Q: The target is a TIL domain-containing protein from Zophobas morio: MDYKFILFLILFSIIWKTSTAIECGENEEPTDCLDPCLPTCLQPYHVTCNFFVCNEGCQCKPGFLRSGPGESCIAPTECGAYCLENQEYTSCGSECPDTCTLRNQKCTDNCVMGCYCKKNYILDWLMGECILEESCFLAS

The starting binder is a nanobody: EVQLQASGGGLVQAGGSLRLSCAASRSISRILYTGWYRQAPGKQRELVASIIIGGKIKYPDSVKGRFAISRDNAENTVYLQMNSLKPEDTAVYYCNTYIDERTAFWGQGTQVTVSS

A model of the two together, with the target as the first chain:
Amino acid sequence: MDYKFILFLILFSIIWKTSTAIECGENEEPTDCLDPCLPTCLQPYHVTCNFFVCNEGCQCKPGFLRSGPGESCIAPTECGAYCLENQEYTSCGSECPDTCTLRNQKCTDNCVMGCYCKKNYILDWLMGECILEESCFLAS
Amino acid sequence: EVQLQASGGGLVQAGGSLRLSCAASRSISRILYTGWYRQAPGKQRELVASIIIGGKIKYPDSVKGRFAISRDNAENTVYLQMNSLKPEDTAVYYCNTYIDERTAFWGQGTQVTVSS
């Protein structure tokens, strides 16, 4: 038995054993470059996101999204169970919903499943909260 | 191209304090929102403080009363003061900034380690 081969197996086992594979939860998979701006049920809107450092982490498997920031990965059709009190589920919401300061924006006609503000509520800003429309204050 | 850098991390004993800063590589004419986030190994990133134009500030219960976010308008820098640190606060801390409602920047993080 060649001692170099035995040493190789030992080193390989050590490398394999010391590899800290990320263990991900249900409906998650590991990634070397977690996108910090992926939409969730509570915030289904797309933003232009610039990031310069990839971090390892767990992302939702294809076809799933998080119910909220840092929450579990679920099917988009299940988002309704997680909507906040001032929100409601829709299967065909806008990629660019109105906010207190940004109204009637034009974006694609693609439907986005997720939680959107109820009637008479509006986002105070795109990544903010649903508030009563009469409570809008312009940011400046 | 704007790059954010979180700095001020380090090793500190439980009960200690650290102040983190979030600075941009270029002058940013307007900051709508700045958020501080942390991610411990094996955990999801979580919000620990945010400030929006107009001064609205949010903290989760886990850090409320111990962490304080502030902005220095003269330097256009956002700080996170972390007091009464616990081993559970050990994480990489990141900041992000929105320059308008649809454009976010995320930067490199800074390691905070709290020893028992």

Where do they meet?

A: Mostly on target loops. The binder's CDR3 pairs its backbone with target T48 and N50, and all three CDRs gather around target W125. Binder lysines reach the acidic target residues D124 and E129, and the framework adds further contacts. Numbering is sequential along each chain, with no antibody scheme. All structures here are model-generated, and the effects on binding are predicted from them, not measured.

Q: What does A104T do in CDR3?

A: It is predicted to be beneficial and becomes the running best. Threonine keeps alanine's backbone hydrogen bonds to target T48 and N50 and adds packing against target C49. Its neighbours T103 and F105 gain contacts with target T48 and F51, respectively. A beta-branched side chain favors an extended backbone, which may suit this pairing.

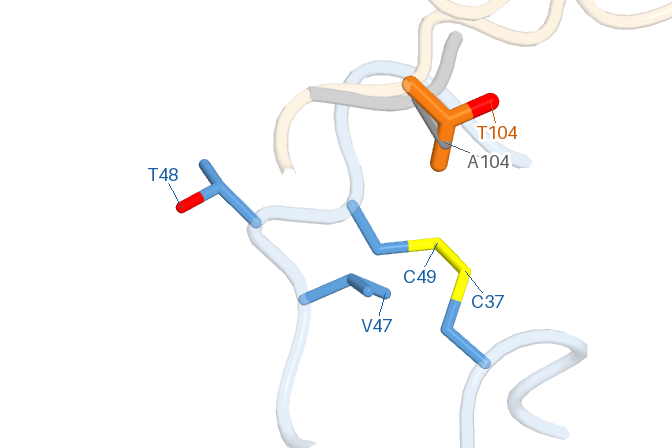
A104T near target C37, V47, T48 and C49, with the old side chain gray, the new one orange and target residues blue. Throughout, dashed lines are the polar contacts of just the one model drawn; the description keeps to bonds found in a majority of the models.

Q: What about Y98I, also in CDR3?

A: Predicted affinity decreases sharply. Tyrosine lies against target V47, W125 and M127, whereas the isoleucine design has no reliable placement. A shorter, branched side chain probably cannot span that hydrophobic patch.

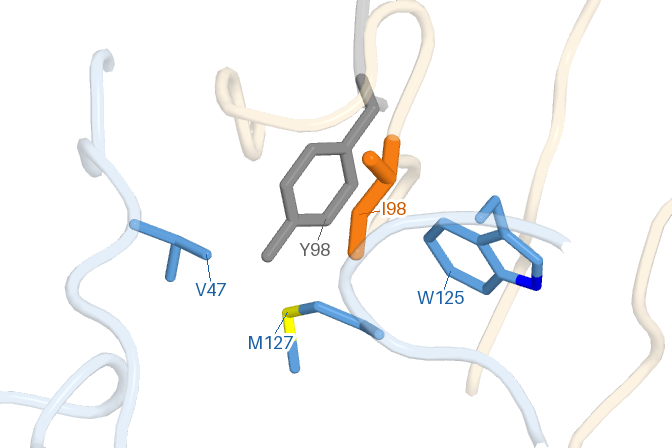
Y98I beside target V47, W125 and M127.

Q: How does T104Y fare?

A: It is far inferior by the score. The complex can no longer be modelled with confidence. Threonine sits against target C49 where the backbones run close together, so an aromatic ring may simply lack room.

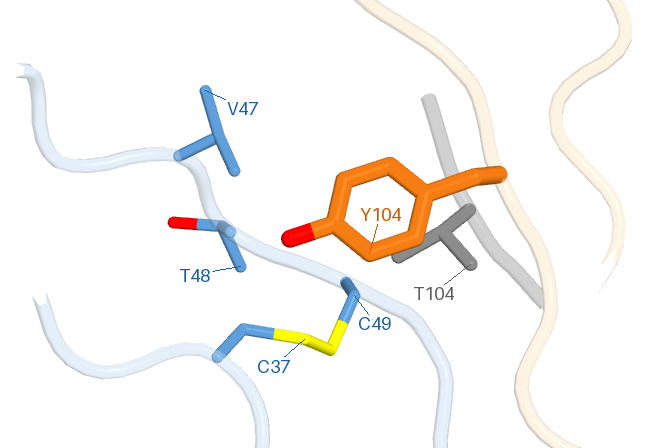
T104Y with target C37, V47, T48 and C49.

Q: And T104N?

A: That substitution is predicted to be harmful. Asparagine preserves the backbone pairing and adds a hydrogen bond to the backbone of target T48. However, it gives up target C49, and binder T103 and F105 lose the packing they gain with threonine. The extra polar bond apparently does not compensate.

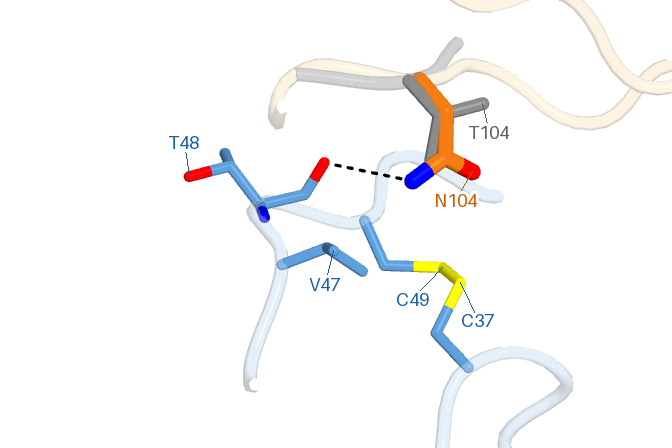
T104N alongside target C37, V47, T48 and C49.

Q: What happens with K56R in CDR2?

A: It is predicted to be neutral, and lysine stays. In the running best, K56 forms a salt bridge with target E129, while arginine pairs with target D124 instead. Either positive side chain seems able to find a partner on this acidic patch.

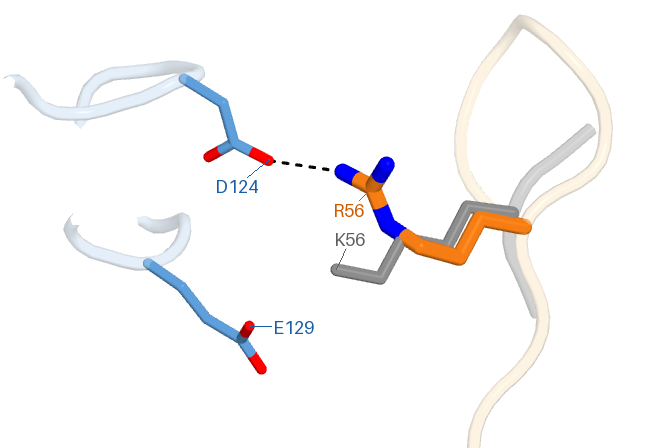
K56R near target D124 and E129.

Q: How about F105M in CDR3?

A: Predicted affinity decreases. Phenylalanine rests on target N50 and F51, but methionine only grazes F51. Binder T104 and W106 also lose hydrogen bonding to target N50, with W106 pairing with the target F51 backbone instead. The rigid ring may help hold this stretch in register.

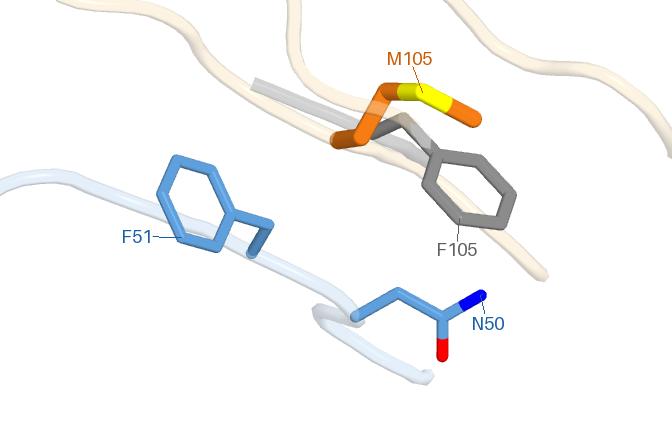
F105M beside target N50 and F51.

Q: What does Y98S do?

A: It is predicted to be strongly deleterious. Tyrosine's contacts with target V47, W125 and M127 give way to an uncertain binding arrangement. Small, polar serine presumably leaves that nonpolar surface uncovered.

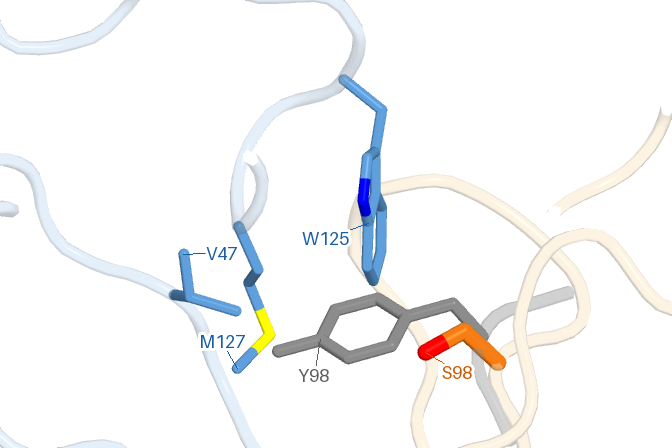
Y98S with target V47, W125 and M127.

Q: What about T104L?

A: This design is far inferior by the score. It finds no dependable position on the target. Leucine is hydrophobic, but it is larger than threonine and branches farther from the backbone. Together with the tyrosine and asparagine results, this suggests that the space by target C49 favors a compact shape.

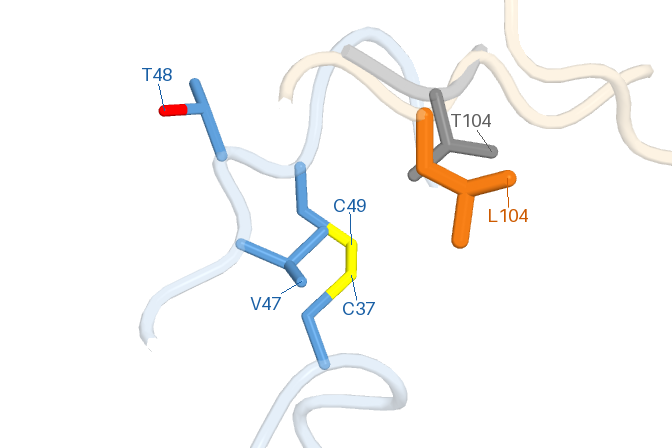
T104L near target C37, V47, T48 and C49.

Q: And E101V in CDR3?

A: Predicted affinity decreases greatly. Glutamate hydrogen-bonds to target T99, T101 and the L126 backbone, while lying against target T99, L102 and W125. The valine design cannot be placed confidently, plausibly because valine has neither the reach nor the acceptor atoms for that network.

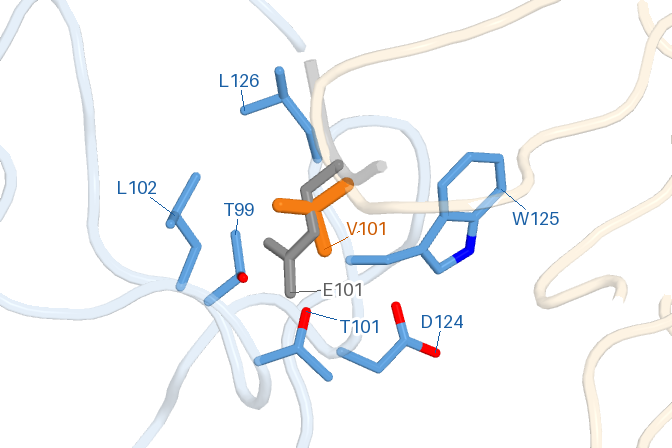
E101V among target T99, T101, L102, D124, W125 and L126.

Q: How does L32Q fare in CDR1?

A: It is predicted to be helpful, and joins A104T in the running best. Both side chains contact target W125, and elsewhere binder Q44 loses a hydrogen bond to target R66. These contacts do not explain the gain, though a polar residue might suit a partly exposed position.

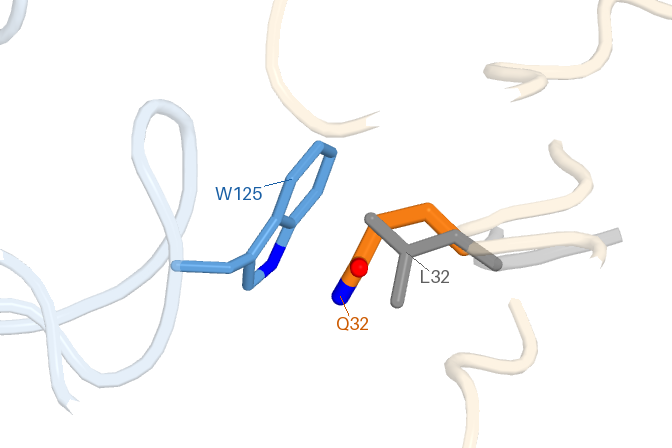
L32Q beside target W125.

Q: What does G54N do in CDR2?

A: The design is inferior by the score. Neither residue has a persistent target contact, but binder Y94 loses its packing against target V53. Replacing flexible glycine might alter the loop, although the cause is unclear.

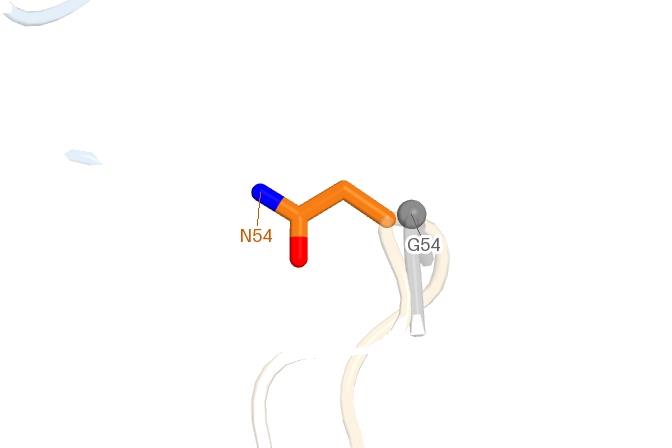
G54N, with no target residue close enough to draw.

Q: And R30N in CDR1?

A: It is predicted to be deleterious. Neither arginine nor asparagine consistently touches the target, and binder R102 gains a contact with target C96. The contacts leave this result unexplained.

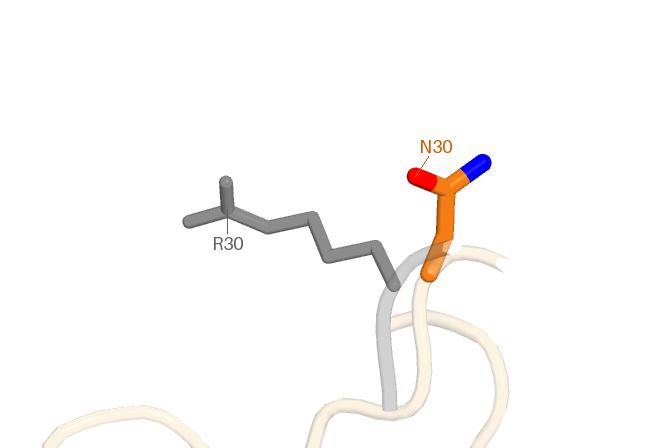
R30N, with no target residue within drawing range.

Q: What if T34S, I52T, G54N and I99V come together?

A: Predicted affinity increases, and all four enter the running best. In CDR2, I52 leans on target W125, whereas the smaller threonine only brushes it. Binder positions 34 in CDR1, 54 in CDR2 and 99 in CDR3 have no stable target contact before or after. Framework R45 gains packing against target P36.

No single substitution can take the credit. G54N is unfavorable alone, so either its effect depends on context or the others outweigh it.

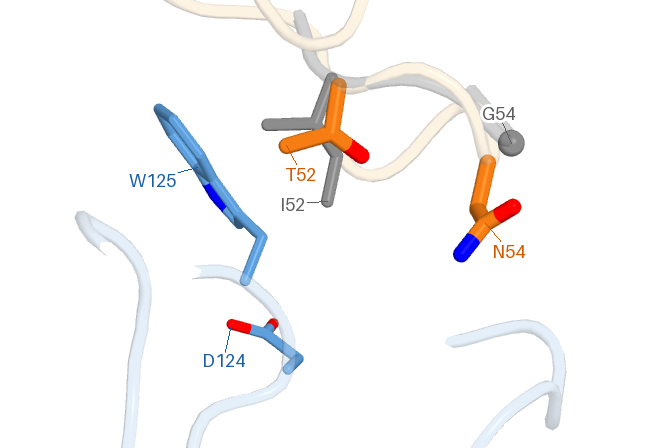
I52T and G54N with target D124 and W125.

Q: What happens with Y98W?

A: It is predicted to be very harmful. Tryptophan still meets target V47, W125 and M127, but framework Q44 and R45 lose their contacts with target G70 and P36, respectively. The larger ring may nudge the whole binder out of position, so being aromatic does not appear sufficient here.

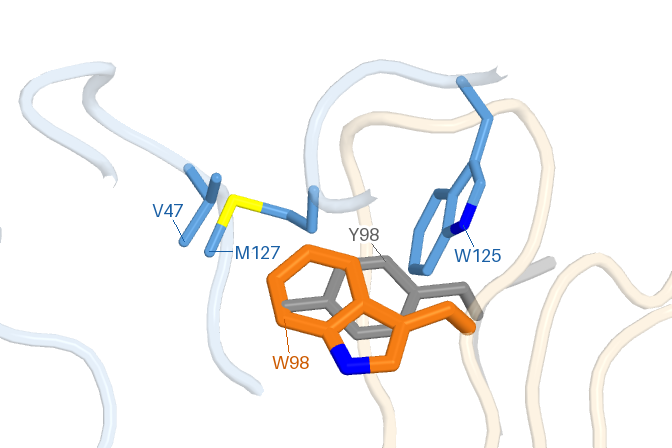
Y98W alongside target V47, W125 and M127.

Q: How about Q32P, Y33R, K56R and T104A together?

A: The combination is far inferior by the score. Proline loses glutamine's contact with target W125, though R33 still touches that ring as tyrosine does. R56 makes only glancing contacts in place of lysine's salt bridges to target D124 and E129. A104 keeps the backbone pairing but loses target C49, and binder Q39, Y94 and Y98 lose contacts too. The earlier alanine comparison suggests that T104A contributes, but the blame cannot be apportioned.

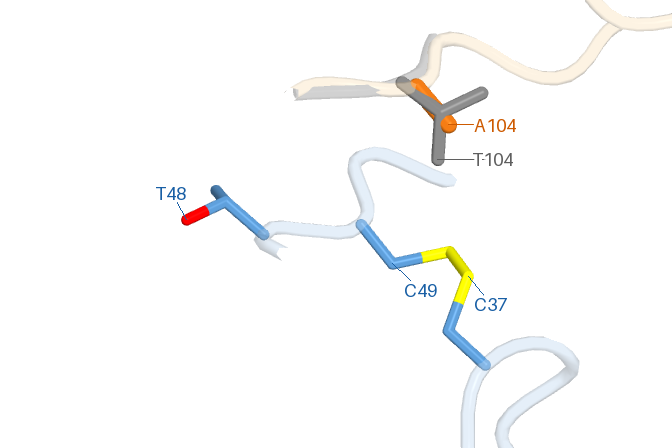
T104A near target C37, T48 and C49.

Q: What does R102P do in CDR3?

A: Predicted affinity decreases steeply. Arginine hydrogen-bonds to the backbones of target H46 and E95, lies along target V47 and L126, and pairs its own backbone with target T48. With proline, no convincing complex emerges. Proline lacks both the long side chain and a backbone NH, so it probably disrupts both kinds of interaction.

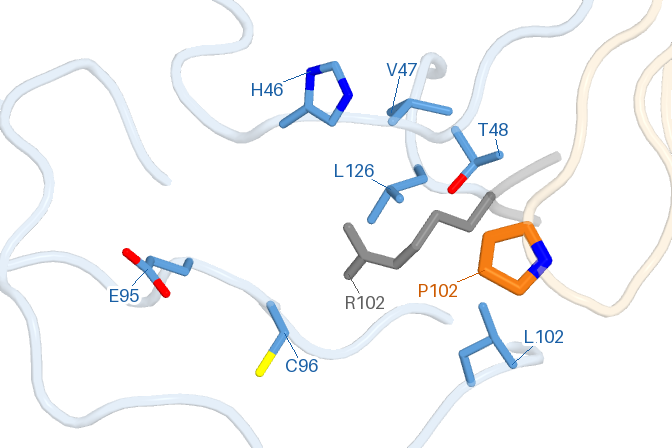
R102P among target H46, V47, T48, E95, C96, L102 and L126.

Q: And Y33R on its own, in CDR1?

A: It is predicted to be strongly deleterious. Tyrosine rests against target W125, while the arginine design has no trustworthy placement. Arginine can stack on tryptophan in general, but this spot seems to prefer tyrosine's neutral ring.

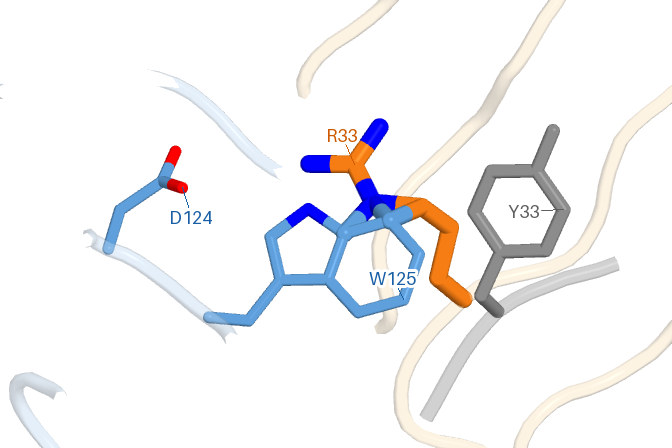
Y33R beside target D124 and W125.

Q: What about combining Y33H, T52I, K56P and F105Y?

A: Predicted affinity decreases by a wide margin. H33 retains contact with target W125, and I52 meets target D124 and W125 more fully than threonine does. Proline removes the K56 salt bridges, and Y105 keeps target N50 but not F51. The binder also shifts: Q32 leaves target W125 to hydrogen-bond with target T101, K58 gains a salt bridge to target D124, and Q39 and R45 lose contacts. With so much moving, no one substitution can be blamed.

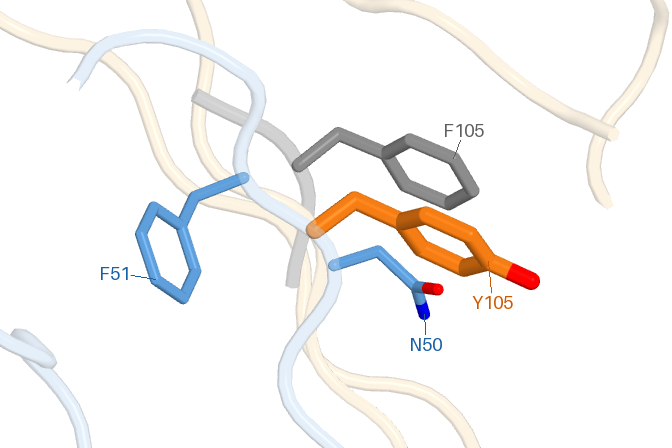
F105Y with target N50 and F51.

Q: Which design is best overall?

A: The one carrying L32Q, T34S, I52T, G54N, I99V and A104T. It is far superior to the start by the score, and its interface is predicted with confidence. Its sequence is: EVQLQASGGGLVQAGGSLRLSCAASRSISRIQYSGWYRQAPGKQRELVASITINGKIKYPDSVKGRFAISRDNAENTVYLQMNSLKPEDTAVYYCNTYVDERTTFWGQGTQVTVSS

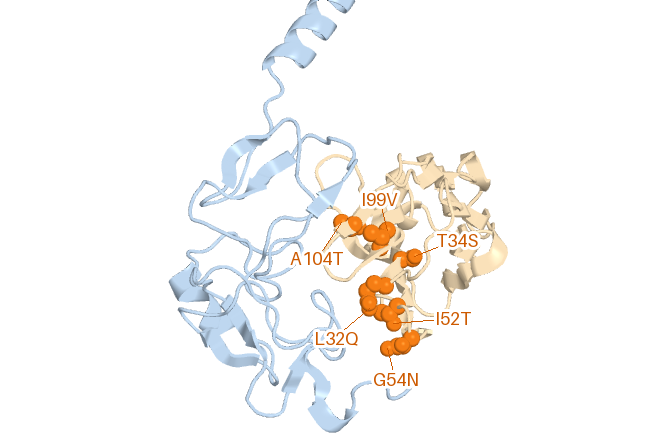
The whole final complex, with the target pale blue, the binder pale orange and side chains that differ from the start as orange spheres.

Q: What does this target want from a binder?

A: The predictions favor an extended stretch of binder, from R102 to W106, that pairs its backbone with target T48 and N50. Within it, they favor arginine at 102 for its long reach, compact threonine at 104 against target C49, and phenylalanine at 105 over target N50 and F51.

Around target W125, they favor binder tyrosines at 33 and 98, glutamine over leucine at 32, and glutamate at 101 to bond with target T99, T101 and L126. A positive side chain at binder 56 suits target D124 and E129, with lysine and arginine about equal when compared alone. Binder K58 and framework Q39, Q44, R45, Y94 and W106 also make modelled contacts, though their preferences are untested.

The predictions argue against side chains larger than threonine at binder 104, proline at 102, valine at 101, methionine at 105, arginine at 33, and either shrinking or enlarging Y98. Even positions without direct contacts, such as binder 30 and 54, can change predicted affinity, so they cannot be assumed free to vary.